Student: The target is a bacterial DUF3127 domain-containing protein.

Target sequence: MDLQLKGRVVQILEEQSGEGKNGPWRKRDFILEIPGKYPRKVCITQWGENIDAQAVQQNAEVTVSIDIQSREYKGNWYTDVKAWKVEQGSGNQQEQAPPPPSAEGFTIDKDFDDMDDDLPF

Starting minibinder sequence: SEAEQRALIRFIRRFIAEAMYRSSLRELKELLRMLERLERMLERSGMMSRRIRRLINRAEYQIDLTIEYIEEMRREREEERRRHQ

Modelled complex:
Amino acid sequence: MDLQLKGRVVQILEEQSGEGKNGPWRKRDFILEIPGKYPRKVCITQWGENIDAQAVQQNAEVTVSIDIQSREYKGNWYTDVKAWKVEQGSGNQQEQAPPPPSAEGFTIDKDFDDMDDDLPF
Amino acid sequence: SEAEQRALIRFIRRFIAEAMYRSSLRELKELLRMLERLERMLERSGMMSRRIRRLINRAEYQIDLTIEYIEEMRREREEERRRHQ
């Protein structure tokens, strides 16, 4: 059964990449706001060829097909949400906003008192 | 003090961000080892806090995840090459 999230792209983080003898790697995170009484934000990761810059644009309304996986590292469980398909809604055509200039992405949101939004690391 | 902790957190975040930018597989592995060393040094010096540990462990996890992704891509390319020989 496919897992899907519907929402609005509220932030696009800068693509991270590297080069090397053994091949390049590419990774990009974006923040999807899920509507509701208490809107929730989900950080969604795209890897390599799954990075869809045309569908994932600032303020785009999208349906994201995802895989959710958790892994243990040093006694802590981390959950990753990976996108493998992004479908645009009808409302995303009104704005062509560039990625935010702070998309190098390691800003502190509030003196670490709100650790839930402390991306990318 | 809290001000000193915030300054250290900002420094660590900036260091990690700059180090990961355009890193190769080898450089990512070196960065992971450096973060593990930093973690031990902070514990010995008494400068470690729950916030700093969480920051470092999260970064180590993300680096490890990226390394695994790169190695998986390599294995897939090797399998594809074998099929076309």

Tutor: All structures and mutation effects here come from computational predictions, not measurements.

Student: The first trial changes the binder's Ser24 to His. What happens?

Tutor: Predicted binding is reduced. Ser24 sits in a binder loop and rests against the target's Glu19, whereas histidine meets the neighboring Gly20 instead. The bulkier ring may fit less well beside this target loop. The starting design remains the baseline, the best design so far, on which each trial builds.

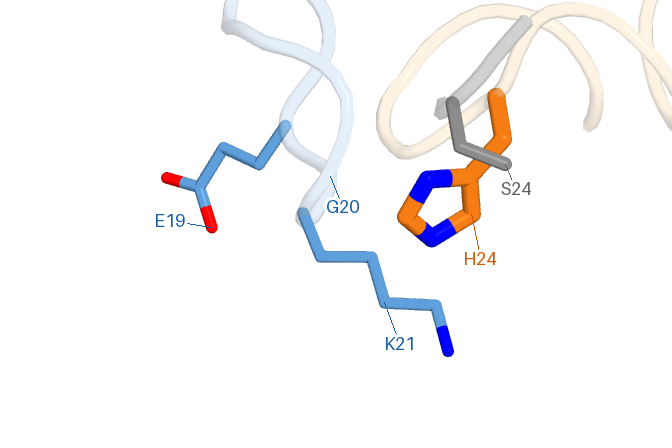
Ser24 to His near target Glu19, Gly20 and Lys21, with the old side chain gray, the new one orange and target residues blue. Only one of the repeated predictions is pictured each time, with dashes for its possible hydrogen bonds; only those that persist from model to model count as bonds in the text.

Student: What about Arg58 to His, in the binder's third helix?

Tutor: Predicted binding is essentially unchanged, so the baseline keeps arginine. Both side chains lie against the target's Tyr78, which suggests that this contact doesn't need arginine's length or charge. A salt bridge also appears between binder Arg22 and target Glu19, without evident benefit.

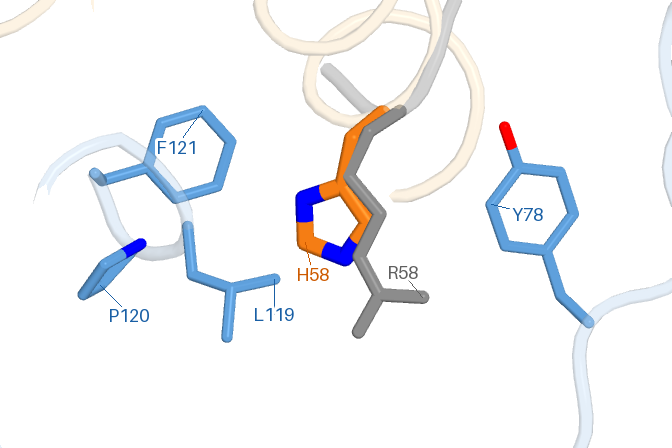
Arg58 to His, with target Tyr78, Leu119, Pro120 and Phe121.

Student: And Arg58 to Ile?

Tutor: Again there is little change in predicted binding, and the mutation is not kept. Isoleucine leaves Tyr78 for the target's Ile108, Asp111 and Phe112. Other contacts form with that stretch, including a salt bridge from binder Arg13 to target Asp109. Extra contacts evidently need not make a better design.

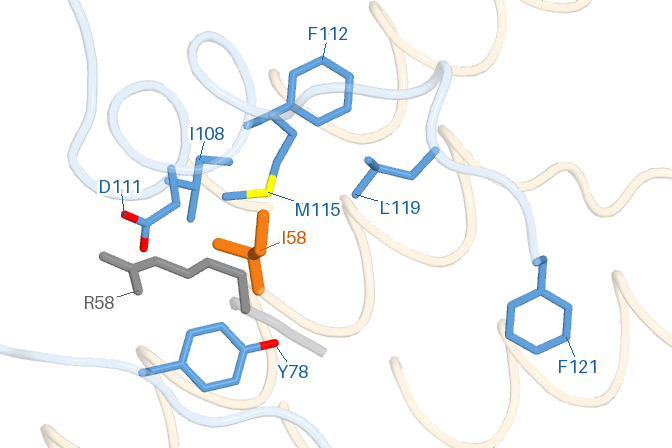
Arg58 to Ile, with target residues including Tyr78, Ile108, Asp111 and Phe112.

Student: The next trial pairs Leu55 to Phe with Tyr61 to Asn, both in the third helix.

Tutor: The pair is predicted to destabilize the complex greatly and is dropped. In the baseline, Leu55 has no consistent partner, while Tyr61 nestles among the target's Arg71, Tyr73, Tyr78 and Asp80 and hydrogen-bonds to that aspartate. The variant cannot be placed reliably, so its contacts are unknown. Losing the tyrosine's broad ring and hydroxyl is the likelier cause, though neither mutation is tested alone.

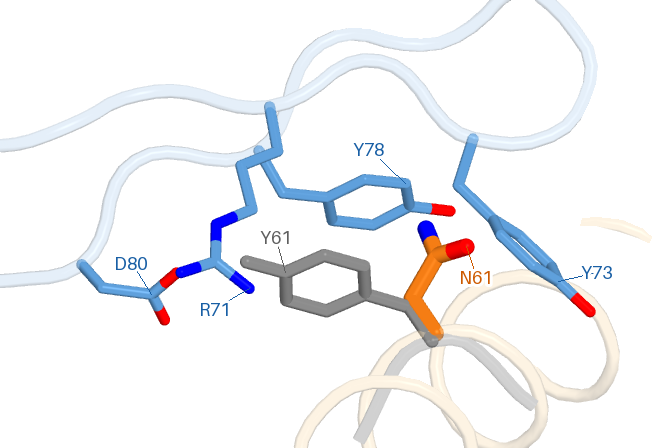
Tyr61 to Asn, with the variant overlaid on the earlier design's pose beside target Arg71, Tyr73, Tyr78 and Asp80.

Student: How do Arg22 to Asn and Ser23 to Ala fare together in the binder's loop?

Tutor: Predicted binding is improved, and this becomes the baseline. Arg22 has a backbone-to-backbone hydrogen bond with the target's Ser17. Asn22 keeps it, adds a similar bond to target Glu19, and uses its side-chain amide to bond with the backbone of Glu19 and Gly20. Ala23 retains serine's backbone hydrogen bond to target Trp25. The binder also shifts, bringing its Ile70 against target Pro24. A short polar side chain seems well suited to the target loop's exposed backbone, but the credit belongs to the pair.

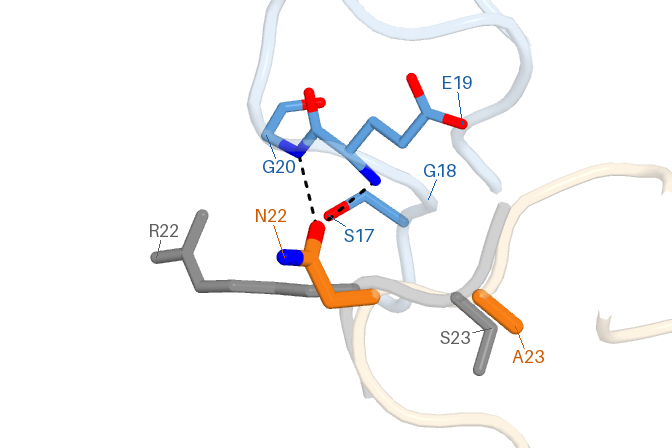
Arg22 to Asn and Ser23 to Ala, with target Ser17, Gly18, Glu19 and Gly20.

Student: What does Asn57 to Val do in the third helix?

Tutor: It is predicted to stabilize the complex and is carried forward. Asparagine only grazes the target's Tyr73, Lys74, Asn76 and Tyr78, while valine settles against Tyr73 and Lys74. An aromatic ring and the hydrocarbon stem of a lysine plausibly favor a nonpolar neighbor. Elsewhere, binder Arg13 picks up contact with target Phe112.

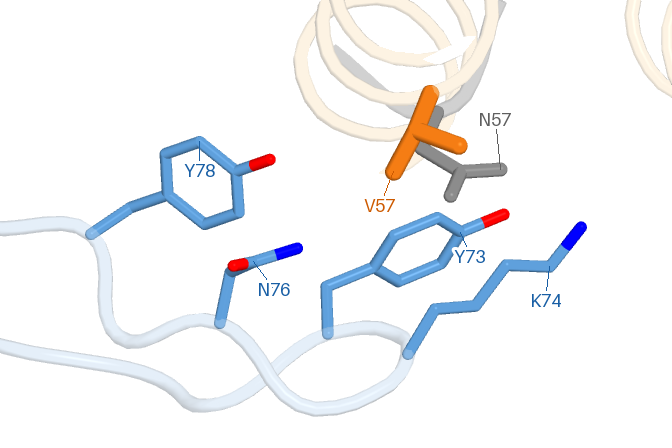
Asn57 to Val, with target Tyr73, Lys74, Asn76 and Tyr78.

Student: And Thr66 to Val, further along that helix?

Tutor: Predicted binding stays about the same, so threonine remains. The two side chains have similar shapes and both touch the target's Trp25 and Trp47, suggesting that the hydroxyl is dispensable. Some other contacts disappear at no clear cost, including the hydrogen bond from binder Gln62 to target Lys27.

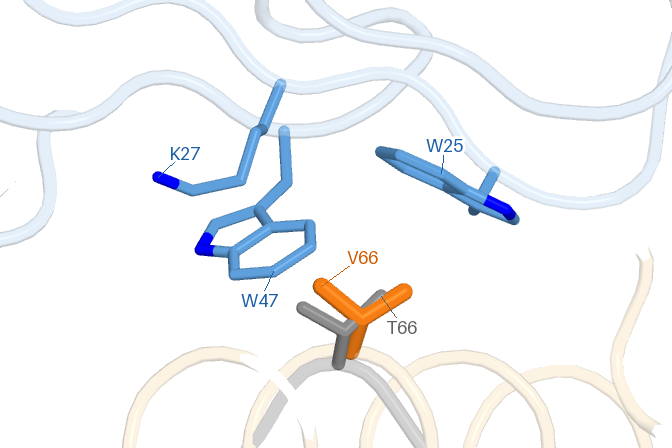
Thr66 to Val, with target Trp25, Lys27 and Trp47.

Student: Back in the binder's loop, what comes of Ala23 to Val?

Tutor: It reduces predicted binding and is not kept. Valine preserves the backbone bond to target Trp25 and also presses against that residue. However, the binder shifts: its Asn22 loses hydrogen bonds to the backbone of target Glu19 and Gly20, and its Ser24 parts from Glu19. The added bulk seems to cost the neighbors more than it gains.

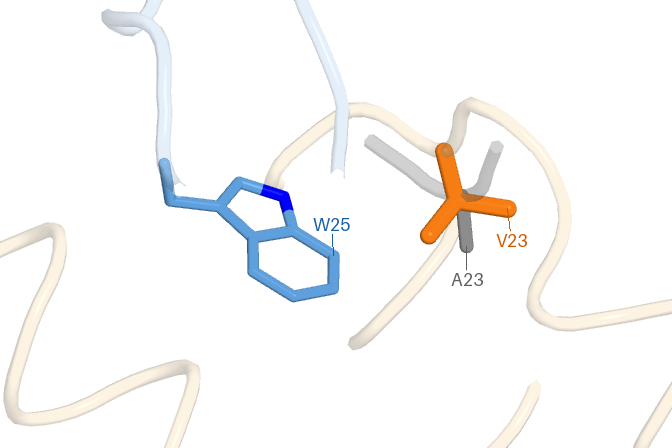
Ala23 to Val, with target Trp25.

Student: What about Gln5 to Glu, in the first helix?

Tutor: Predicted binding is effectively unchanged, and the baseline stands. Neither side chain makes lasting contact with the target, so the new negative charge probably has little to act on.

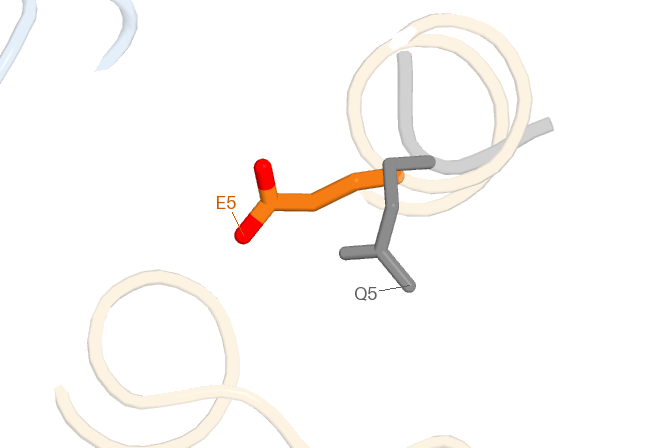
Gln5 to Glu, with no target residue close enough to be drawn.

Student: The next trial combines Arg13 to Leu, in the first helix, with Thr66 to Met.

Tutor: Predicted binding is sharply reduced, so both are discarded. Arg13 lies against the target's Phe112 and Leu119, while leucine meets Phe112 and Met115. Met66 still touches target Trp25 and Trp47, but the binder moves, separating its Leu28 from Trp25 and its Ile70 from target Pro24. The longer methionine may crowd the tryptophans, or arginine's charge may matter near the target's acidic tail. This trial can't distinguish the two.

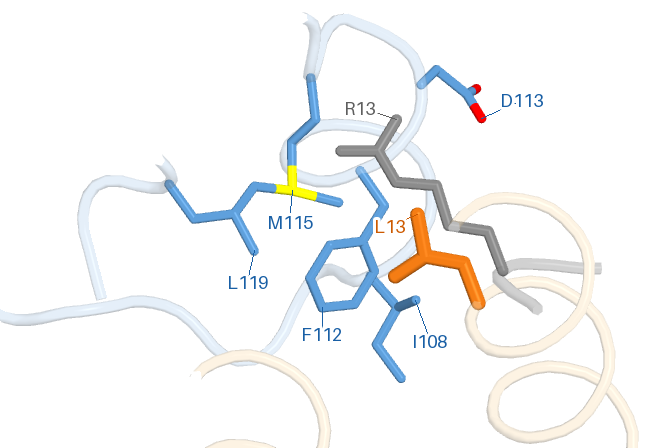
Arg13 to Leu, with target residues including Phe112, Asp113, Met115 and Leu119.

Student: How does Asp64 to Leu fare in the third helix?

Tutor: It improves predicted binding and joins the baseline. Both side chains contact the target's Tyr73, but leucine offers the ring a nonpolar surface in place of a carboxylate, which is costly to shield from water. That may explain the gain, which comes even as the binder shifts and loses contacts from its Arg13, Tyr61 and Leu65 to target Phe112, Arg71 and Trp47, respectively.

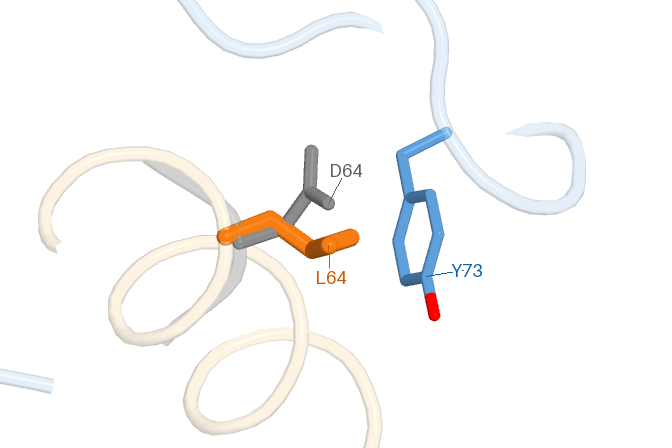
Asp64 to Leu, with target Tyr73.

Student: What happens with Met20 to Trp in the first helix, plus Gln62 to Trp in the third?

Tutor: Together they are predicted to destabilize the complex, and neither is kept. Trp20 retains methionine's contact with target Trp25 and also reaches Phe121, the target's terminal residue. Trp62 meets Phe121 too, but gives up glutamine's hydrogen bond to target Lys27. The lost bond or the bulk of either ring could be responsible.

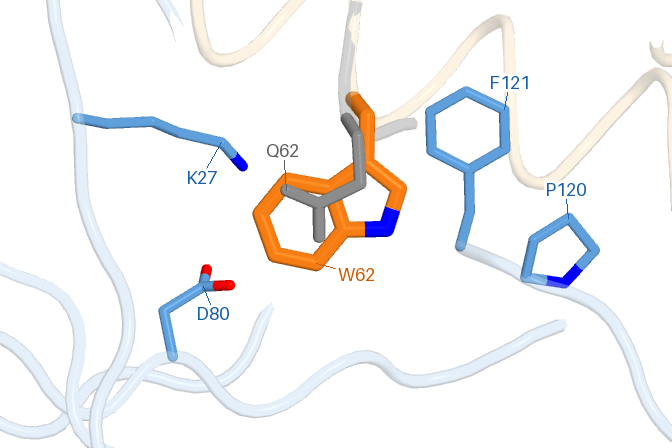
Gln62 to Trp, with target Lys27, Asp80, Pro120 and Phe121.

Student: And Gln62 to Glu by itself?

Tutor: There is no appreciable change in predicted binding, so glutamine stays. The hydrogen bond to target Lys27 becomes a salt bridge, the pose shifts, and binder Arg13 regains target Phe112. Pairing charges also means stripping water from them, which may cancel the extra attraction.

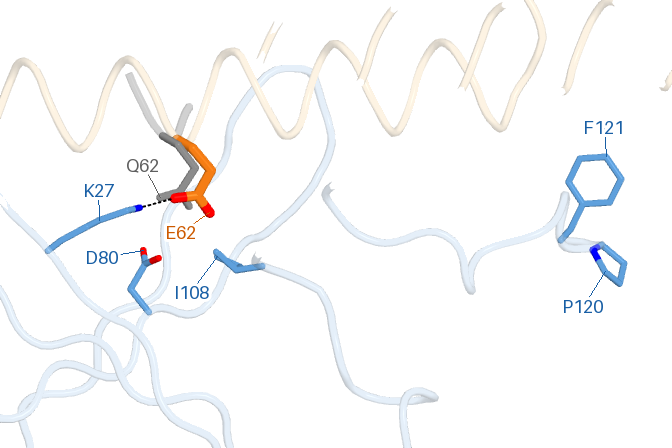
Gln62 to Glu, with target residues including Lys27, Asp80 and Phe121.

Student: Next comes Leu28 to Ala, in the second helix, together with Thr66 to Ile.

Tutor: Predicted binding is about level with the baseline, which is retained. Alanine loses leucine's contact with target Trp25. Ile66 keeps the target's Trp25 and Trp47 and adds Phe121, while binder Leu65 returns to Trp47 in a shifted pose. A loss and a gain may offset each other, or both mutations may matter little.

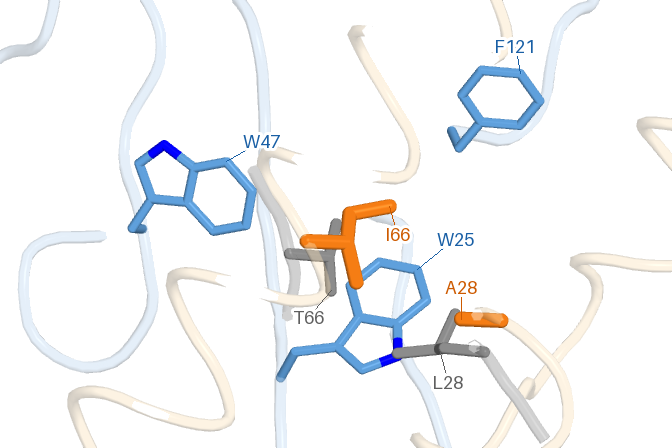
Thr66 to Ile and Leu28 to Ala, with target Trp25, Trp47 and Phe121.

Student: What does Ala23 to Val do now that the baseline carries Leu64?

Tutor: Predicted binding is reduced here too, and alanine stays. Valine again adds contact with target Trp25 while keeping the backbone bond. Binder Asn22 loses its backbone-to-backbone bond with target Glu19, and binder Ile70 leaves target Pro24. That Glu19 bond breaks in both backgrounds, which points to a local problem of fit.

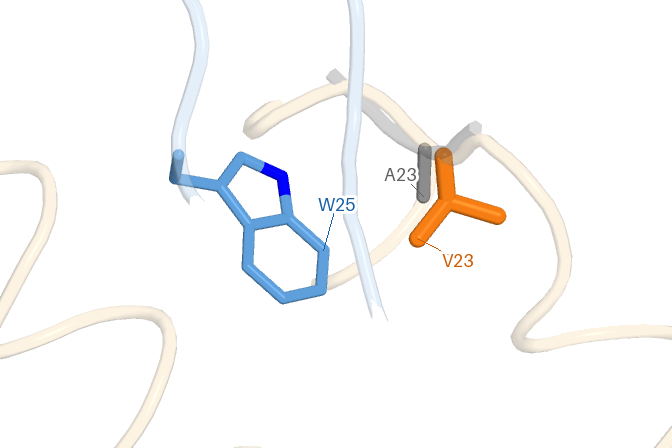
Ala23 to Val, beside target Trp25.

Student: How about Ala23 to Met?

Tutor: This is also predicted to destabilize the complex, so the baseline holds. Methionine keeps the bond to target Trp25 and gains a backbone bond with target Ser17. Yet binder Asn22 loses both its packing and its backbone-to-backbone bond with Glu19, and Ile70 again leaves the target's Pro24. Since methionine is unbranched, size seems a better explanation than valine's branching.

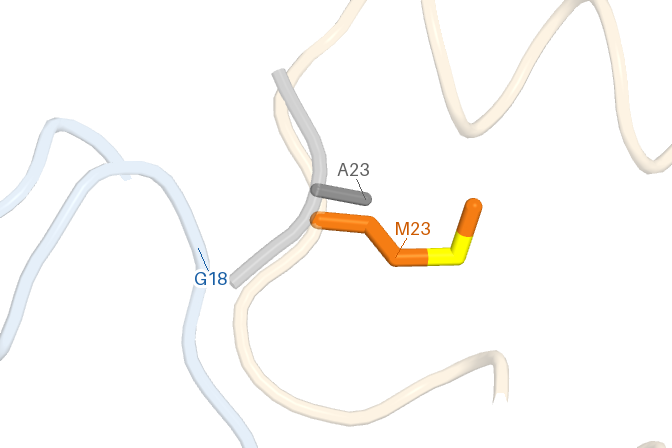
Ala23 to Met, with target Gly18.

Student: And Ala23 to Tyr, combined with Ile70 to Val in the third helix?

Tutor: Predicted binding is greatly reduced, and the pair is dropped. Tyrosine keeps the backbone bond and spreads over the target's Ser17, Gly18 and Trp25, but the binder moves and its Asn22 loses its hydrogen bonds to Ser17 and Glu19. The shorter Val70 touches target Trp25 but no longer Pro24. Crowding at position 23 fits the earlier trials, although Val70 may contribute.

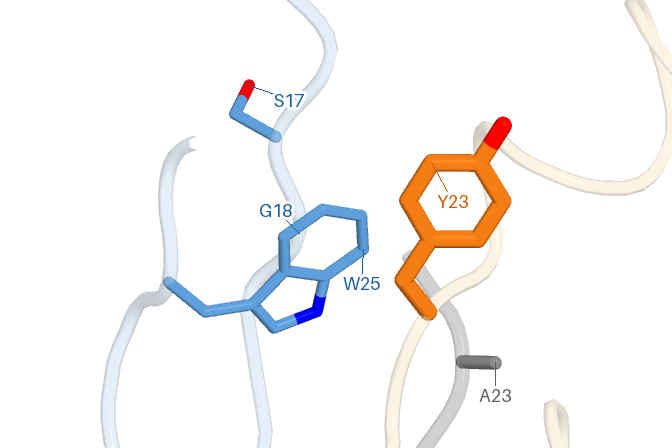
Ala23 to Tyr, with target Ser17, Gly18 and Trp25.

Student: What about Asn22 to Ser with Ala23 to Asn?

Tutor: They are predicted to destabilize the complex severely, and neither is adopted. Where Asn22 bonds to the target's Ser17, Glu19 and Gly20, serine finds no stable partner. Asn23 keeps the backbone bond and leans on target Gly18 and Trp25, but binder Ser24, Leu28 and Thr66 lose target Glu19, Trp25 and Trp47, respectively. Lost hydrogen bonding and added bulk could both play a part.

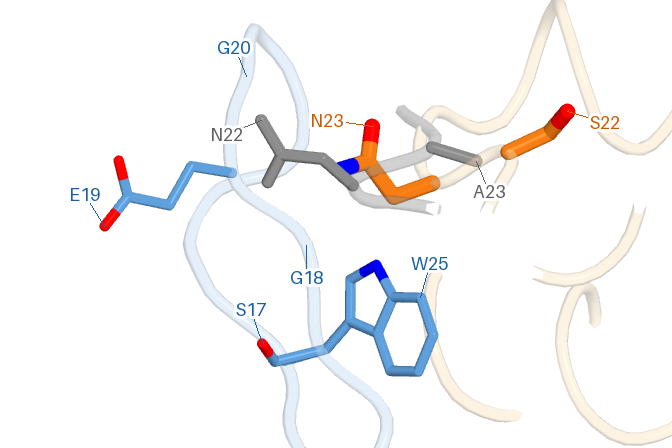
Ala23 to Asn and Asn22 to Ser, with target Ser17, Gly18, Glu19, Gly20 and Trp25.

Student: Which design is best overall?

Tutor: The one carrying Arg22 to Asn, Ser23 to Ala, Asn57 to Val and Asp64 to Leu. Its predicted binding is greatly improved over the start, and its interface is modelled with confidence.

Final sequence: SEAEQRALIRFIRRFIAEAMYNASLRELKELLRMLERLERMLERSGMMSRRIRRLIVRAEYQILLTIEYIEEMRREREEERRRHQ

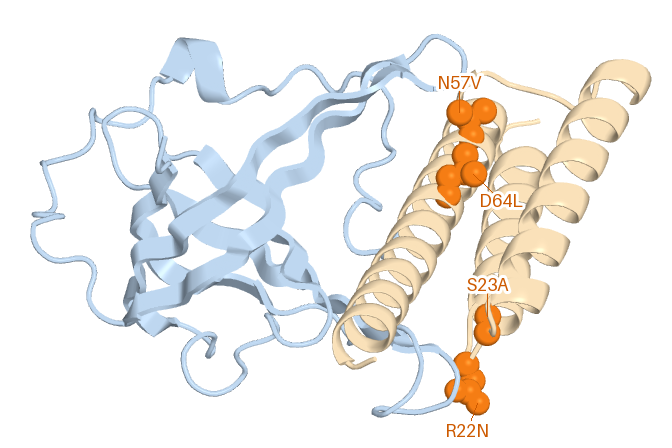
The whole final complex, with the target pale blue, the binder pale orange and the side chains that differ from the start as orange spheres.

Student: So what does this target want from a binder?

Tutor: The predictions favor a binder loop that hydrogen-bonds to the target's backbone at Ser17, Glu19 and Gly20, with asparagine at position 22 followed by small residues, Ala23 and Ser24.

Along the third helix, they favor nonpolar Val57 and Leu64 against the target's Tyr73. Binder Tyr61 appears important, offering a ring to target Tyr73 and Tyr78 and a hydrogen bond to Asp80. Around this patch, binder Glu39 and Glu60 pair with target Lys74, and binder Glu68 with target Arg71, though no trial tests those salt bridges.

The target's Trp25 is covered by binder Met20, Leu28, Thr66, Tyr69 and Ile70, with Thr66 and Tyr69 also meeting target Trp47. A compact, branched side chain seems to suit position 66. Binder position 62 accepts glutamine or glutamate opposite target Lys27, and position 58 tolerates quite different side chains.

The predictions argue against enlarging binder residues 23 or 24, and especially against gaining a contact at the expense of Asn22's hydrogen bonds. With less certainty, because these mutations come in pairs, they also disfavor replacing Asn22, Tyr61 or Arg13, which ends up paired with target Asp116, and introducing methionine at 66 or tryptophans at 20 and 62.